Biochemist: How does the starting antibody Fv sit on its target, the chromosome partitioning protein ParA from Gammaproteobacteria?

Target: MPEQQLRAQLEALQQTLDDPEFDLSAEERRSLEELANNLEARLLVSEANEESVADPSLADGINLLVEDFAERYPTLSATLRNVVQTLSNMGI

Starting design: VH: QVQLVQSGAEVKKPGSSVKVSCKASGGDFVYQLIHWVRQAPGQGLEWIGRILPLYNLLNYNQKFKGRATITADKSTSTAYMELSSLRSEDTAVYYCARLPSFFLPRRDYWGQGTLVTVSS VL: QIQLTQSPSSLSASVGDRVTITCSASSSVKSVYWYQQKPGKAPKAWIYYTNKLASGVPSRFSGSGSGTDYTLTISSLQPEDFATYYCQQDEGQPITFGGGTKVEIK

Predicted starting complex, target first:
């Protein structure tokens, strides 16, 4: 269930990265791509039934992006907030 | 950006082993899903396996299971692929690569390739 | 494992021609990837999710298909499109590639 939620949230993030109408700076795109890569890796670990170790710096980094996008892209910001909650539910 | 640099070409005898290295830079190594793909001269691409250094998650092409060993050294940000019991048909260029994924589909990164020649 | 059969194995075409390459899967997949490879170089992602262009890929390239049948199309062949093209699936293990289609320009 949390893994399915994370997968759906990552699909929404990927759609944002593929959408040419999102006006992302090179730095913003790089940050979101790195986040997507790290979440995919965490999803693979969880789906393999390996023990997950919490990474507070991952959650902290996501929360900064939530703030950065809150006014300009509120739907993206909400998706990122939901990612933080889903990671918490997975013990990450 | 991610960059992958492989070890140099090797000439091997049948029955021996080869270990190819793939040093990664850029990004965080433990999160890089590293694939190994080979290409025999004039032939197509063949997937050997992959490793996620985060928890050493491995998947092998069953064709190579028992002969291929994929590892990662987090301290040096280096992945390795070792192939044992070499035969002439193992002559190929061996690539490490970060292939497109569902969540990062727009870009891939490939090592330069390592030619392994197996001859008597 | 899921086998990918590409057709044709090679073709020759003139600059400006429309070129179509096919990839047939032995069982249904949700999507395929396409790679371009030039002689002496590593492959390079070209099309992802069946029909979306990788970074830097010219708009004359397109992809389509579903289930077992997929195509890569070049609407107007250019000299720099001389390469071998591979399809790939990653839904089933092992990950498999098609046998390749070599495009020669005359």
């Amino acid at each position: 269930m949390p893994e399915q939620q994370l997968r759906a949230q990552l699909e929404a993030l990927q759609q944002t990265l593929d959408d040419p109408e999102f006006d992302l700076s090179a730095e913003e795109r790089r940050s979101l791509e790195e986040l997507a890569n790290n979440l995919e890796a965490r999803l693979l670990v969880s789906e393999a039934n390996e023990e997950s170790v919490a990474d507070p710096s991952l959650a902290d980094g996501i929360n900064l992006l939530v703030e950065d996008f809150a006014e300009r892209y509120p739907t993206l910001s909400a998706t990122l907030r939901n990612v933080v909650q889903t990671l918490s539910n997975m013990g990450i | 950006q991610v960059q992958l640099v492989q070890s140099g070409a090797e000439v091997k005898k049948p029955g021996s082993s080869v270990k190819v290295s793939c040093k990664a830079s850029g990004g965080d190594f433990v999160y890089q899903l590293i694939h190994w793909v080979r290409q025999a001269p004039g032939q197509g691409l063949e997937w050997i396996g992959r490793i996620l250094p985060l928890y050493n998650l491995l998947n092998y092409n069953q064709k190579f299971k028992g002969r291929a060993t994929i590892t990662a050294d987090k301290s040096t940000s280096t992945a390795y692929m070792e192939l044992s019991s070499l035969r002439s048909e193992d002559t190929a260029v061996y690539y490490c690569a970060r292939l497109p994924s569902f969540f990062l589909p727009r870009r891939d990164y490939w090592g330069q390739g390592t030619l392994v020649t197996v001859s008597s | 494992q899921i086998q990918l059969t590409q057709s044709p194995s090679s073709l020759s075409a003139s600059v400006g021609d429309r070129v179509t390459i096919t990839c047939s899967a032995s069982s249904s997949v949700k999507s395929v990837y396409w790679y371009q490879q030039k002689p002496g170089k590593a492959p390079k992602a070209w099309i992802y999710y069946t029909n979306k262009l990788a970074s830097g890929v010219p708009s004359r390239f397109s992809g389509s298909g579903s289930g077992t049948d997929y195509t890569l199309t070049i609407s107007s062949l250019q000299p720099e499109d001389f390469a071998t093209y591979y399809c790939q699936q990653d839904e089933g293990q092992p990950i498999t590639f098609g046998g390749g289609t070599k495009v020669e320009i005359k």

Structural biologist: Its heavy-chain loops lie across the target's helices. Heavy-chain Leu52, Leu54 and Leu57 cover a hydrophobic patch around target Leu44 and Val45, while CDR-H3 reaches an acidic region including Glu11, Asp18 and Glu40. Numbering is sequential along each chain. Every structure here is modelled, and every binding outcome is a prediction, not a measurement.

Biochemist: The first trial puts histidine in place of heavy-chain Arg98 and tyrosine in place of heavy-chain Leu104. Is that a weaker binder?

Structural biologist: Yes, far weaker by prediction. Arg98 grazes target Asn37, and Leu104 rests against Glu33, Ala36 and Asn37. The variant cannot be placed reliably, and neither swap can be blamed alone.

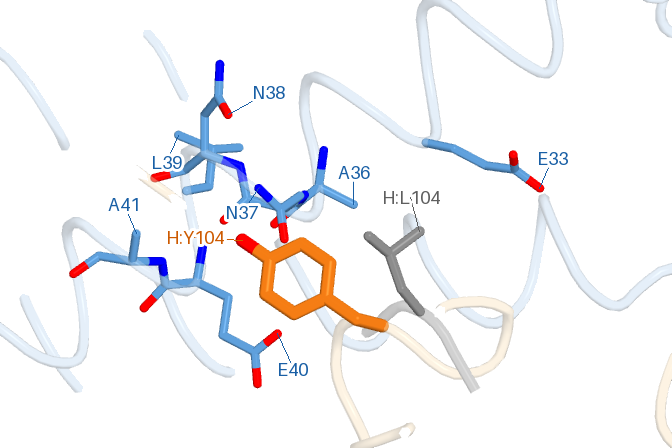
Tyrosine (orange) in place of heavy-chain Leu104 (gray), overlaid on the earlier pose, near target Glu33, Ala36 and Asn37 (blue). In every panel, a dashed line is a polar contact in that particular model; the text counts only contacts that most of the models share.

Biochemist: If the incumbent, our best design so far, acquires glycine in place of heavy-chain Leu54 and proline in place of light-chain Tyr49, which way does binding move?

Structural biologist: Downward, the model predicts. Leu54 touches target Arg42 and Val45, while Tyr49 brushes Gln14. Either swap could disturb its loop, but the new arrangement is uncertain.

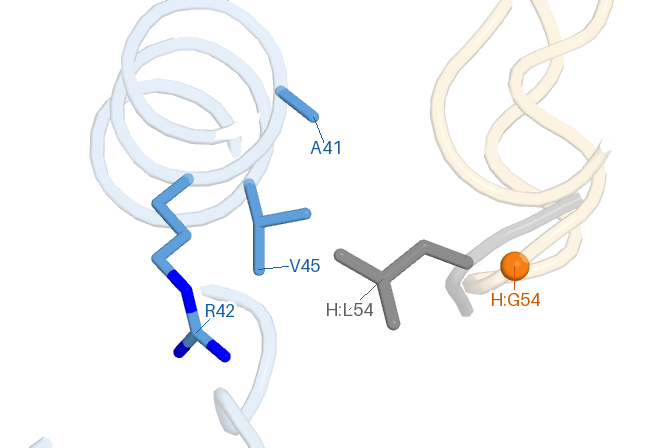
Glycine in place of heavy-chain Leu54, near target Arg42 and Val45.

Biochemist: Would a variant with methionine in place of heavy-chain Leu57 bind less well?

Structural biologist: Yes, less well by prediction. This CDR-H2 leucine meets target Leu44, Val45, Ala48 and Glu50. Its branched shape may fit better than flexible methionine, though no dependable pose confirms that.

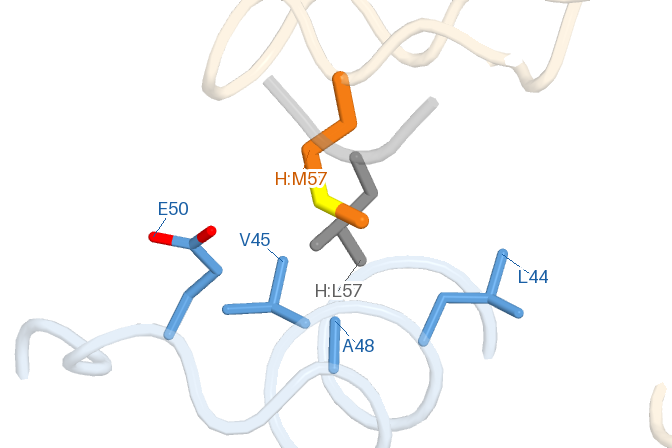
Methionine in place of heavy-chain Leu57, near target Leu44 and Ala48.

Biochemist: Say we put tyrosine in place of heavy-chain Phe103 and arginine in place of heavy-chain Pro105. Gain, loss or no real change?

Structural biologist: A predicted gain, and both carry forward. Phe103 lies against target Leu10, Glu11 and Glu40; tyrosine instead meets Leu43 and Leu44 and hydrogen-bonds to Arg7 and Glu47. Arg105 keeps proline's contact with target Gln14 and adds salt bridges to Glu11 and Asp18. Either swap or both could be responsible.

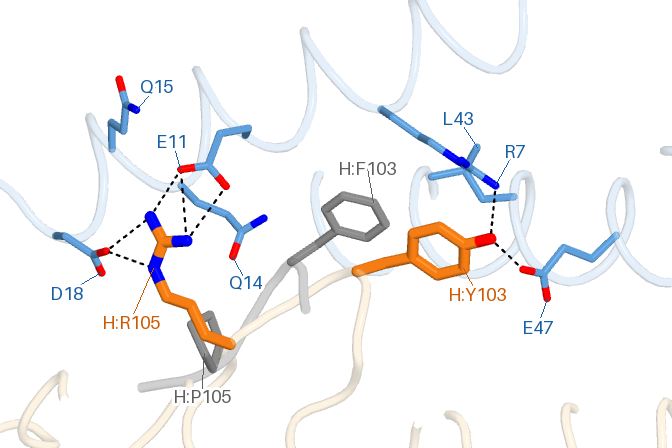
Tyrosine and arginine in place of heavy-chain Phe103 and Pro105, with the old binder overlaid on the new pose, near target Arg7, Glu11, Asp18 and Glu47.

Biochemist: Does asparagine in place of heavy-chain Arg106, with alanine in place of light-chain Thr50, strengthen, weaken or preserve binding?

Structural biologist: Weakens it, by the computed estimate. Arg106 now hydrogen-bonds to target Asn37 and pairs with Glu40, whereas asparagine holds no stable contact. Light-chain position 50 has none before or after, so suspicion falls on losing arginine.

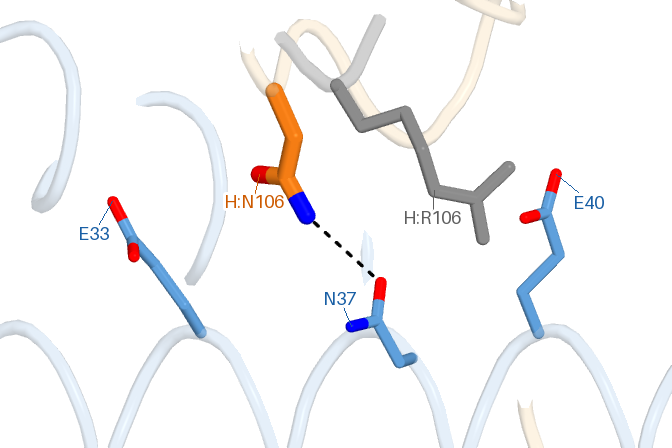
Asparagine in place of heavy-chain Arg106, near target Asn37 and Glu40.

Biochemist: Any binding penalty from tyrosine in place of heavy-chain Leu57?

Structural biologist: Yes, a predicted penalty. Tyrosine touches target Glu50 but gives up Leu44 and Ala48. Together with the methionine trial, that suggests this patch prefers leucine's shape.

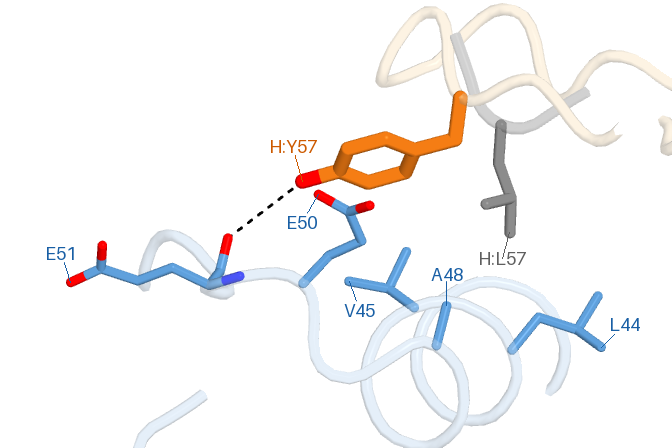
Tyrosine in place of heavy-chain Leu57, near target Leu44, Ala48 and Glu50.

Biochemist: I wonder whether asparagine in place of heavy-chain Leu33, plus arginine in place of heavy-chain Ser101, makes a weaker binder.

Structural biologist: Yes, weaker in the model. Position 33 still touches target Leu44. Arg101 trades serine's hydrogen bond to target Glu40 for a salt bridge to Glu47, while heavy-chain Arg105 loses target Glu11. A new charge pair need not mean a net gain.

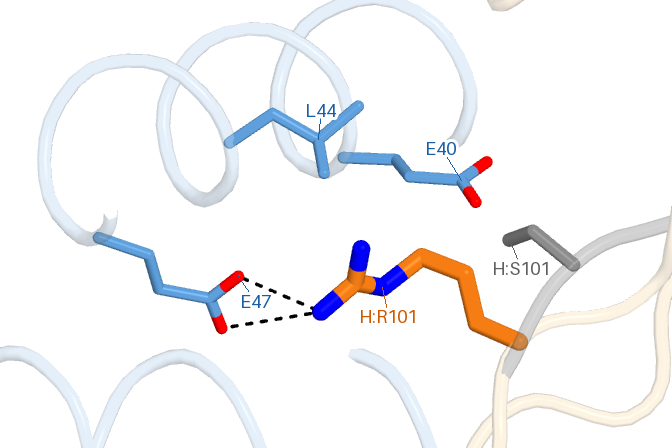
Arginine in place of heavy-chain Ser101, near target Glu40 and Glu47.

Biochemist: If the incumbent takes back phenylalanine in place of heavy-chain Tyr103, where does binding go?

Structural biologist: Downward, by prediction. The ring still finds packing, but the hydrogen bonds to target Arg7 and Glu47 disappear. Tyrosine's hydroxyl therefore seems to contribute.

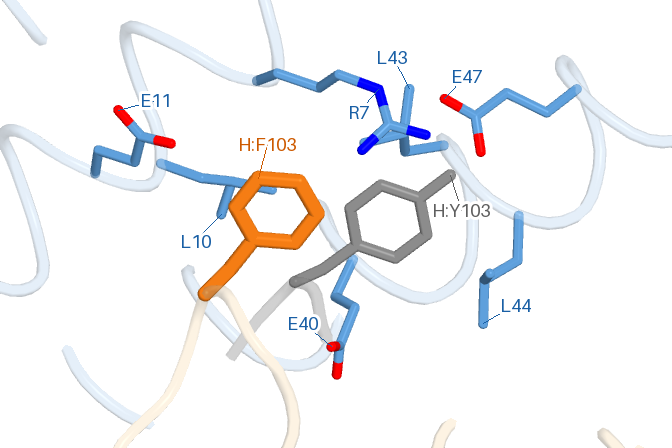
Phenylalanine in place of heavy-chain Tyr103, near target Arg7 and Glu47.

Biochemist: Would it bind less well with asparagine in place of heavy-chain Arg105?

Structural biologist: Yes, that is the prediction. Asparagine keeps contact with target Gln14 but, being neutral, cannot form the salt bridges to Glu11 and Asp18.

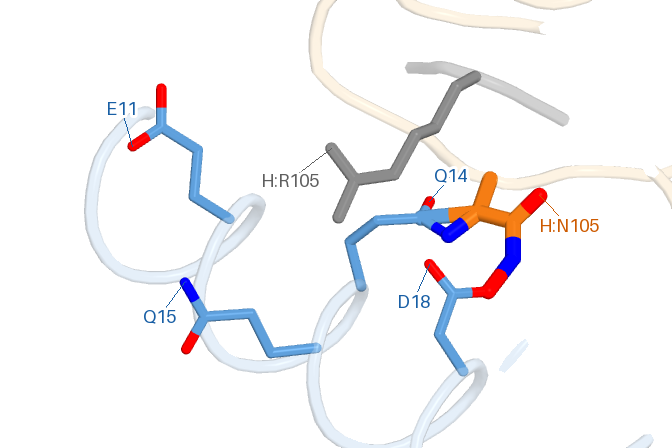
Asparagine in place of heavy-chain Arg105, near target Glu11, Gln14 and Asp18.

Biochemist: Say we put glutamine in place of heavy-chain Tyr31 and tyrosine in place of heavy-chain Arg106. Gain, loss or neither?

Structural biologist: A large predicted loss. Tyr31, in CDR-H1, sits against target Asn38 and Ala41, and Arg106 holds Asn37 and Glu40. Two anchors may go at once, but no trustworthy pose shows what replaces them.

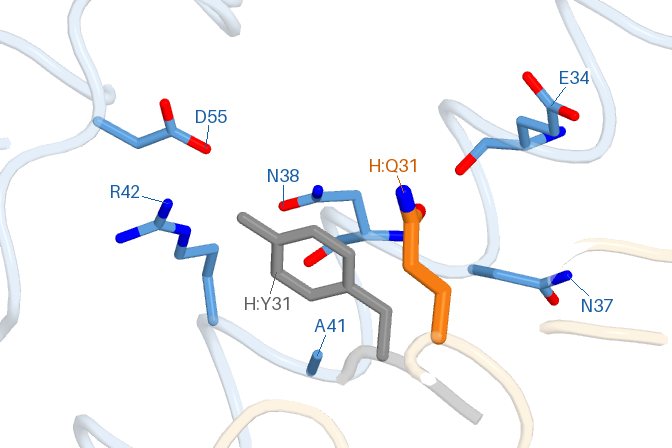
Glutamine in place of heavy-chain Tyr31, near target Asn38 and Ala41.

Biochemist: What is your estimate for asparagine in place of heavy-chain Arg106 alone?

Structural biologist: It weakens predicted binding. Asparagine touches target Glu33 instead of bonding to Asn37 and Glu40. So this swap is costly even without the light-chain change.

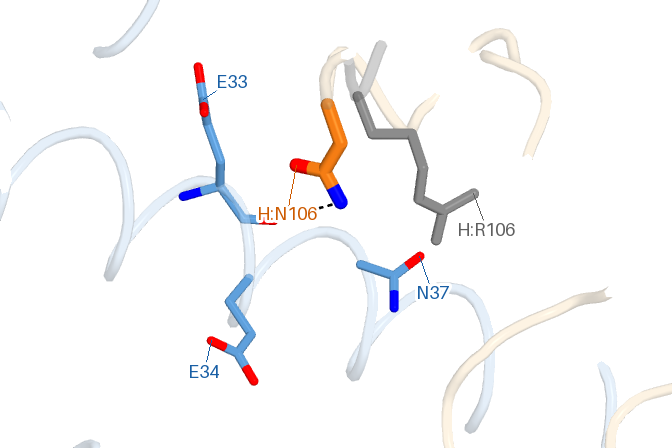
Asparagine in place of heavy-chain Arg106, with the old binder overlaid on the new pose, near target Glu33 and Asn37.

Biochemist: Any penalty from tryptophan in place of heavy-chain Leu33 and tyrosine in place of heavy-chain Arg98?

Structural biologist: Yes, a large one is predicted. Leu33 contacts target Leu44, and Arg98 hydrogen-bonds to Asn37. Two bulky rings might crowd the interface, though the variant's placement is unresolved.

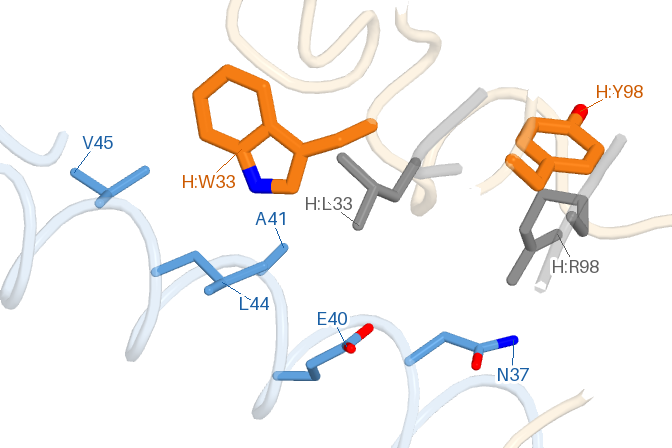
Tryptophan and tyrosine in place of heavy-chain Leu33 and Arg98, near target Asn37 and Leu44.

Biochemist: Does tyrosine in place of heavy-chain Arg105 make a weaker binder?

Structural biologist: Yes, weaker by prediction. Tyrosine leans on target Gln14 without bridging to Glu11 or Asp18. As with asparagine, the missing positive charge is the likely cause.

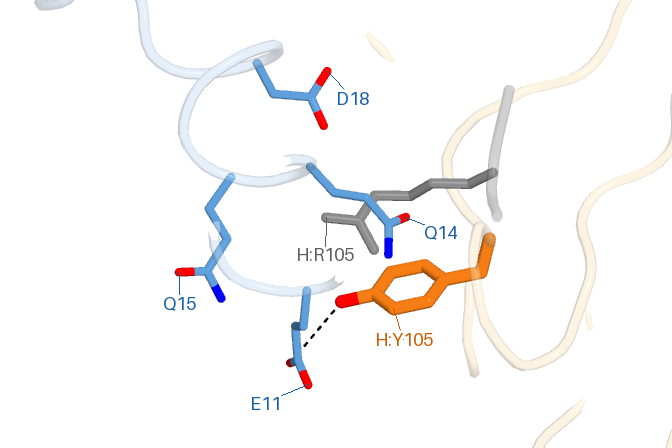
Tyrosine in place of heavy-chain Arg105, near target Glu11, Gln14 and Asp18.

Biochemist: If the incumbent acquires alanine in place of heavy-chain Tyr55, which way does binding move?

Structural biologist: Upward, the model predicts, making this the new incumbent. Alanine keeps target Val45 but releases Ser52 and Val53, while heavy-chain Leu54 picks up target Arg42. Two polar contacts elsewhere also vanish, so the contacts do not readily explain the gain.

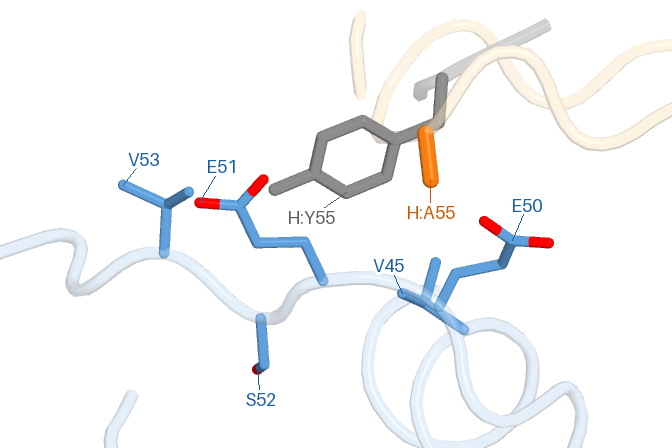
Alanine in place of heavy-chain Tyr55, near target Val45, Ser52 and Val53.

Biochemist: Would it bind less well with lysine in place of heavy-chain Phe102?

Structural biologist: No, it is predicted to bind better, and the swap stays. Phenylalanine only skims target Glu11 and Gln14, whereas lysine forms a salt bridge with Glu47. A positive charge plausibly suits this acidic surface better than an underused ring.

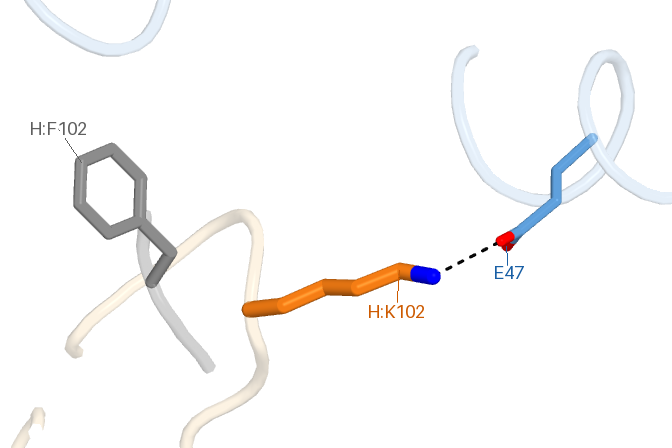
Lysine in place of heavy-chain Phe102, with the old binder overlaid on the new pose, near target Glu47.

Biochemist: Say we put tryptophan in place of heavy-chain Tyr31. Gain, loss or neither?

Structural biologist: A predicted loss. Tyrosine hydrogen-bonds to target Asn38, Arg42 and Asp55, while tryptophan merely rests on Asn38. The larger ring, lacking a hydroxyl, apparently cannot serve that polar cluster.

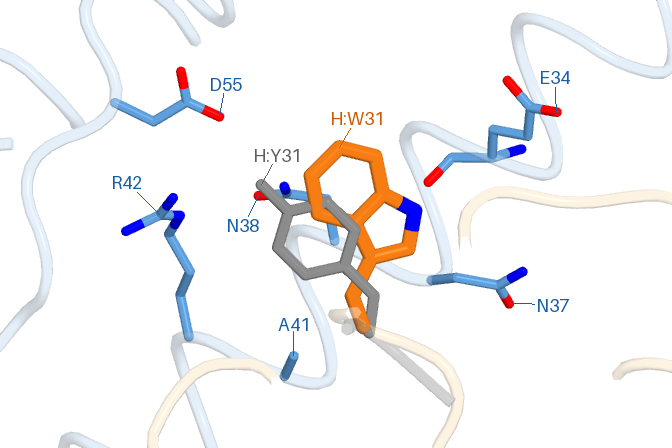
Tryptophan in place of heavy-chain Tyr31, near target Asn38, Arg42 and Asp55.

Biochemist: Does asparagine in place of heavy-chain Tyr103 strengthen, weaken or preserve binding?

Structural biologist: Roughly preserves it, by the computed estimate, so the incumbent stands. Packing against target Leu43 and Leu44 goes, as does heavy-chain Lys102's salt bridge, but asparagine hydrogen-bonds to target Arg7. Given the phenylalanine result, polarity may matter more here than a ring.

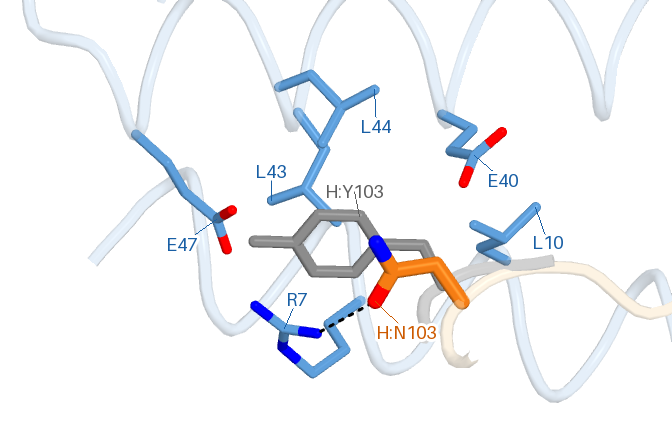
Asparagine in place of heavy-chain Tyr103, near target Arg7, Leu43 and Leu44.

Biochemist: Which design ranks highest overall?

Structural biologist: The one with heavy-chain Ala55, Lys102, Tyr103 and Arg105. It has a confidently modelled interface and is predicted to bind far better than the start.

Final design: VH: QVQLVQSGAEVKKPGSSVKVSCKASGGDFVYQLIHWVRQAPGQGLEWIGRILPLANLLNYNQKFKGRATITADKSTSTAYMELSSLRSEDTAVYYCARLPSKYLRRRDYWGQGTLVTVSS VL: QIQLTQSPSSLSASVGDRVTITCSASSSVKSVYWYQQKPGKAPKAWIYYTNKLASGVPSRFSGSGSGTDYTLTISSLQPEDFATYYCQQDEGQPITFGGGTKVEIK

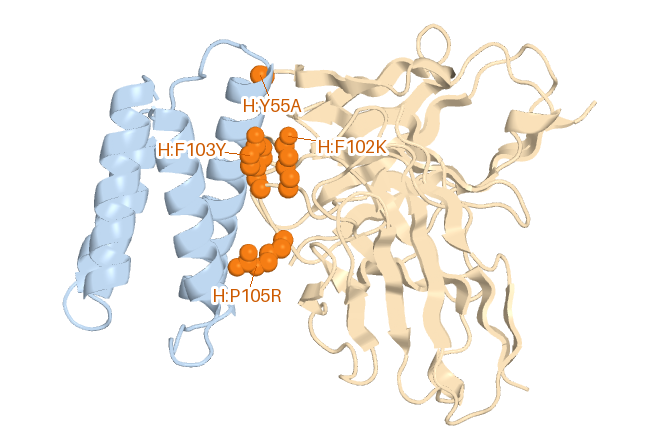
The final complex, with the target pale blue, the binder pale orange and side chains that differ from the start as orange spheres.

Biochemist: So what does this target want from a binder?

Structural biologist: The predictions favor a positively charged CDR-H3, with heavy-chain Lys102 facing target Glu47, Arg105 facing Glu11 and Asp18, and Arg106 facing Glu40. They favor tyrosine or asparagine at heavy-chain 103, tyrosine at 31 for hydrogen bonding, and alanine over tyrosine at 55. Heavy-chain leucines 33, 52, 54 and 57 cover the patch around target Ala41, Leu44 and Ala48. The predictions argue against neutral replacements for heavy-chain Arg105 or Arg106, phenylalanine at 103, and longer or bulkier side chains at 57 and 31.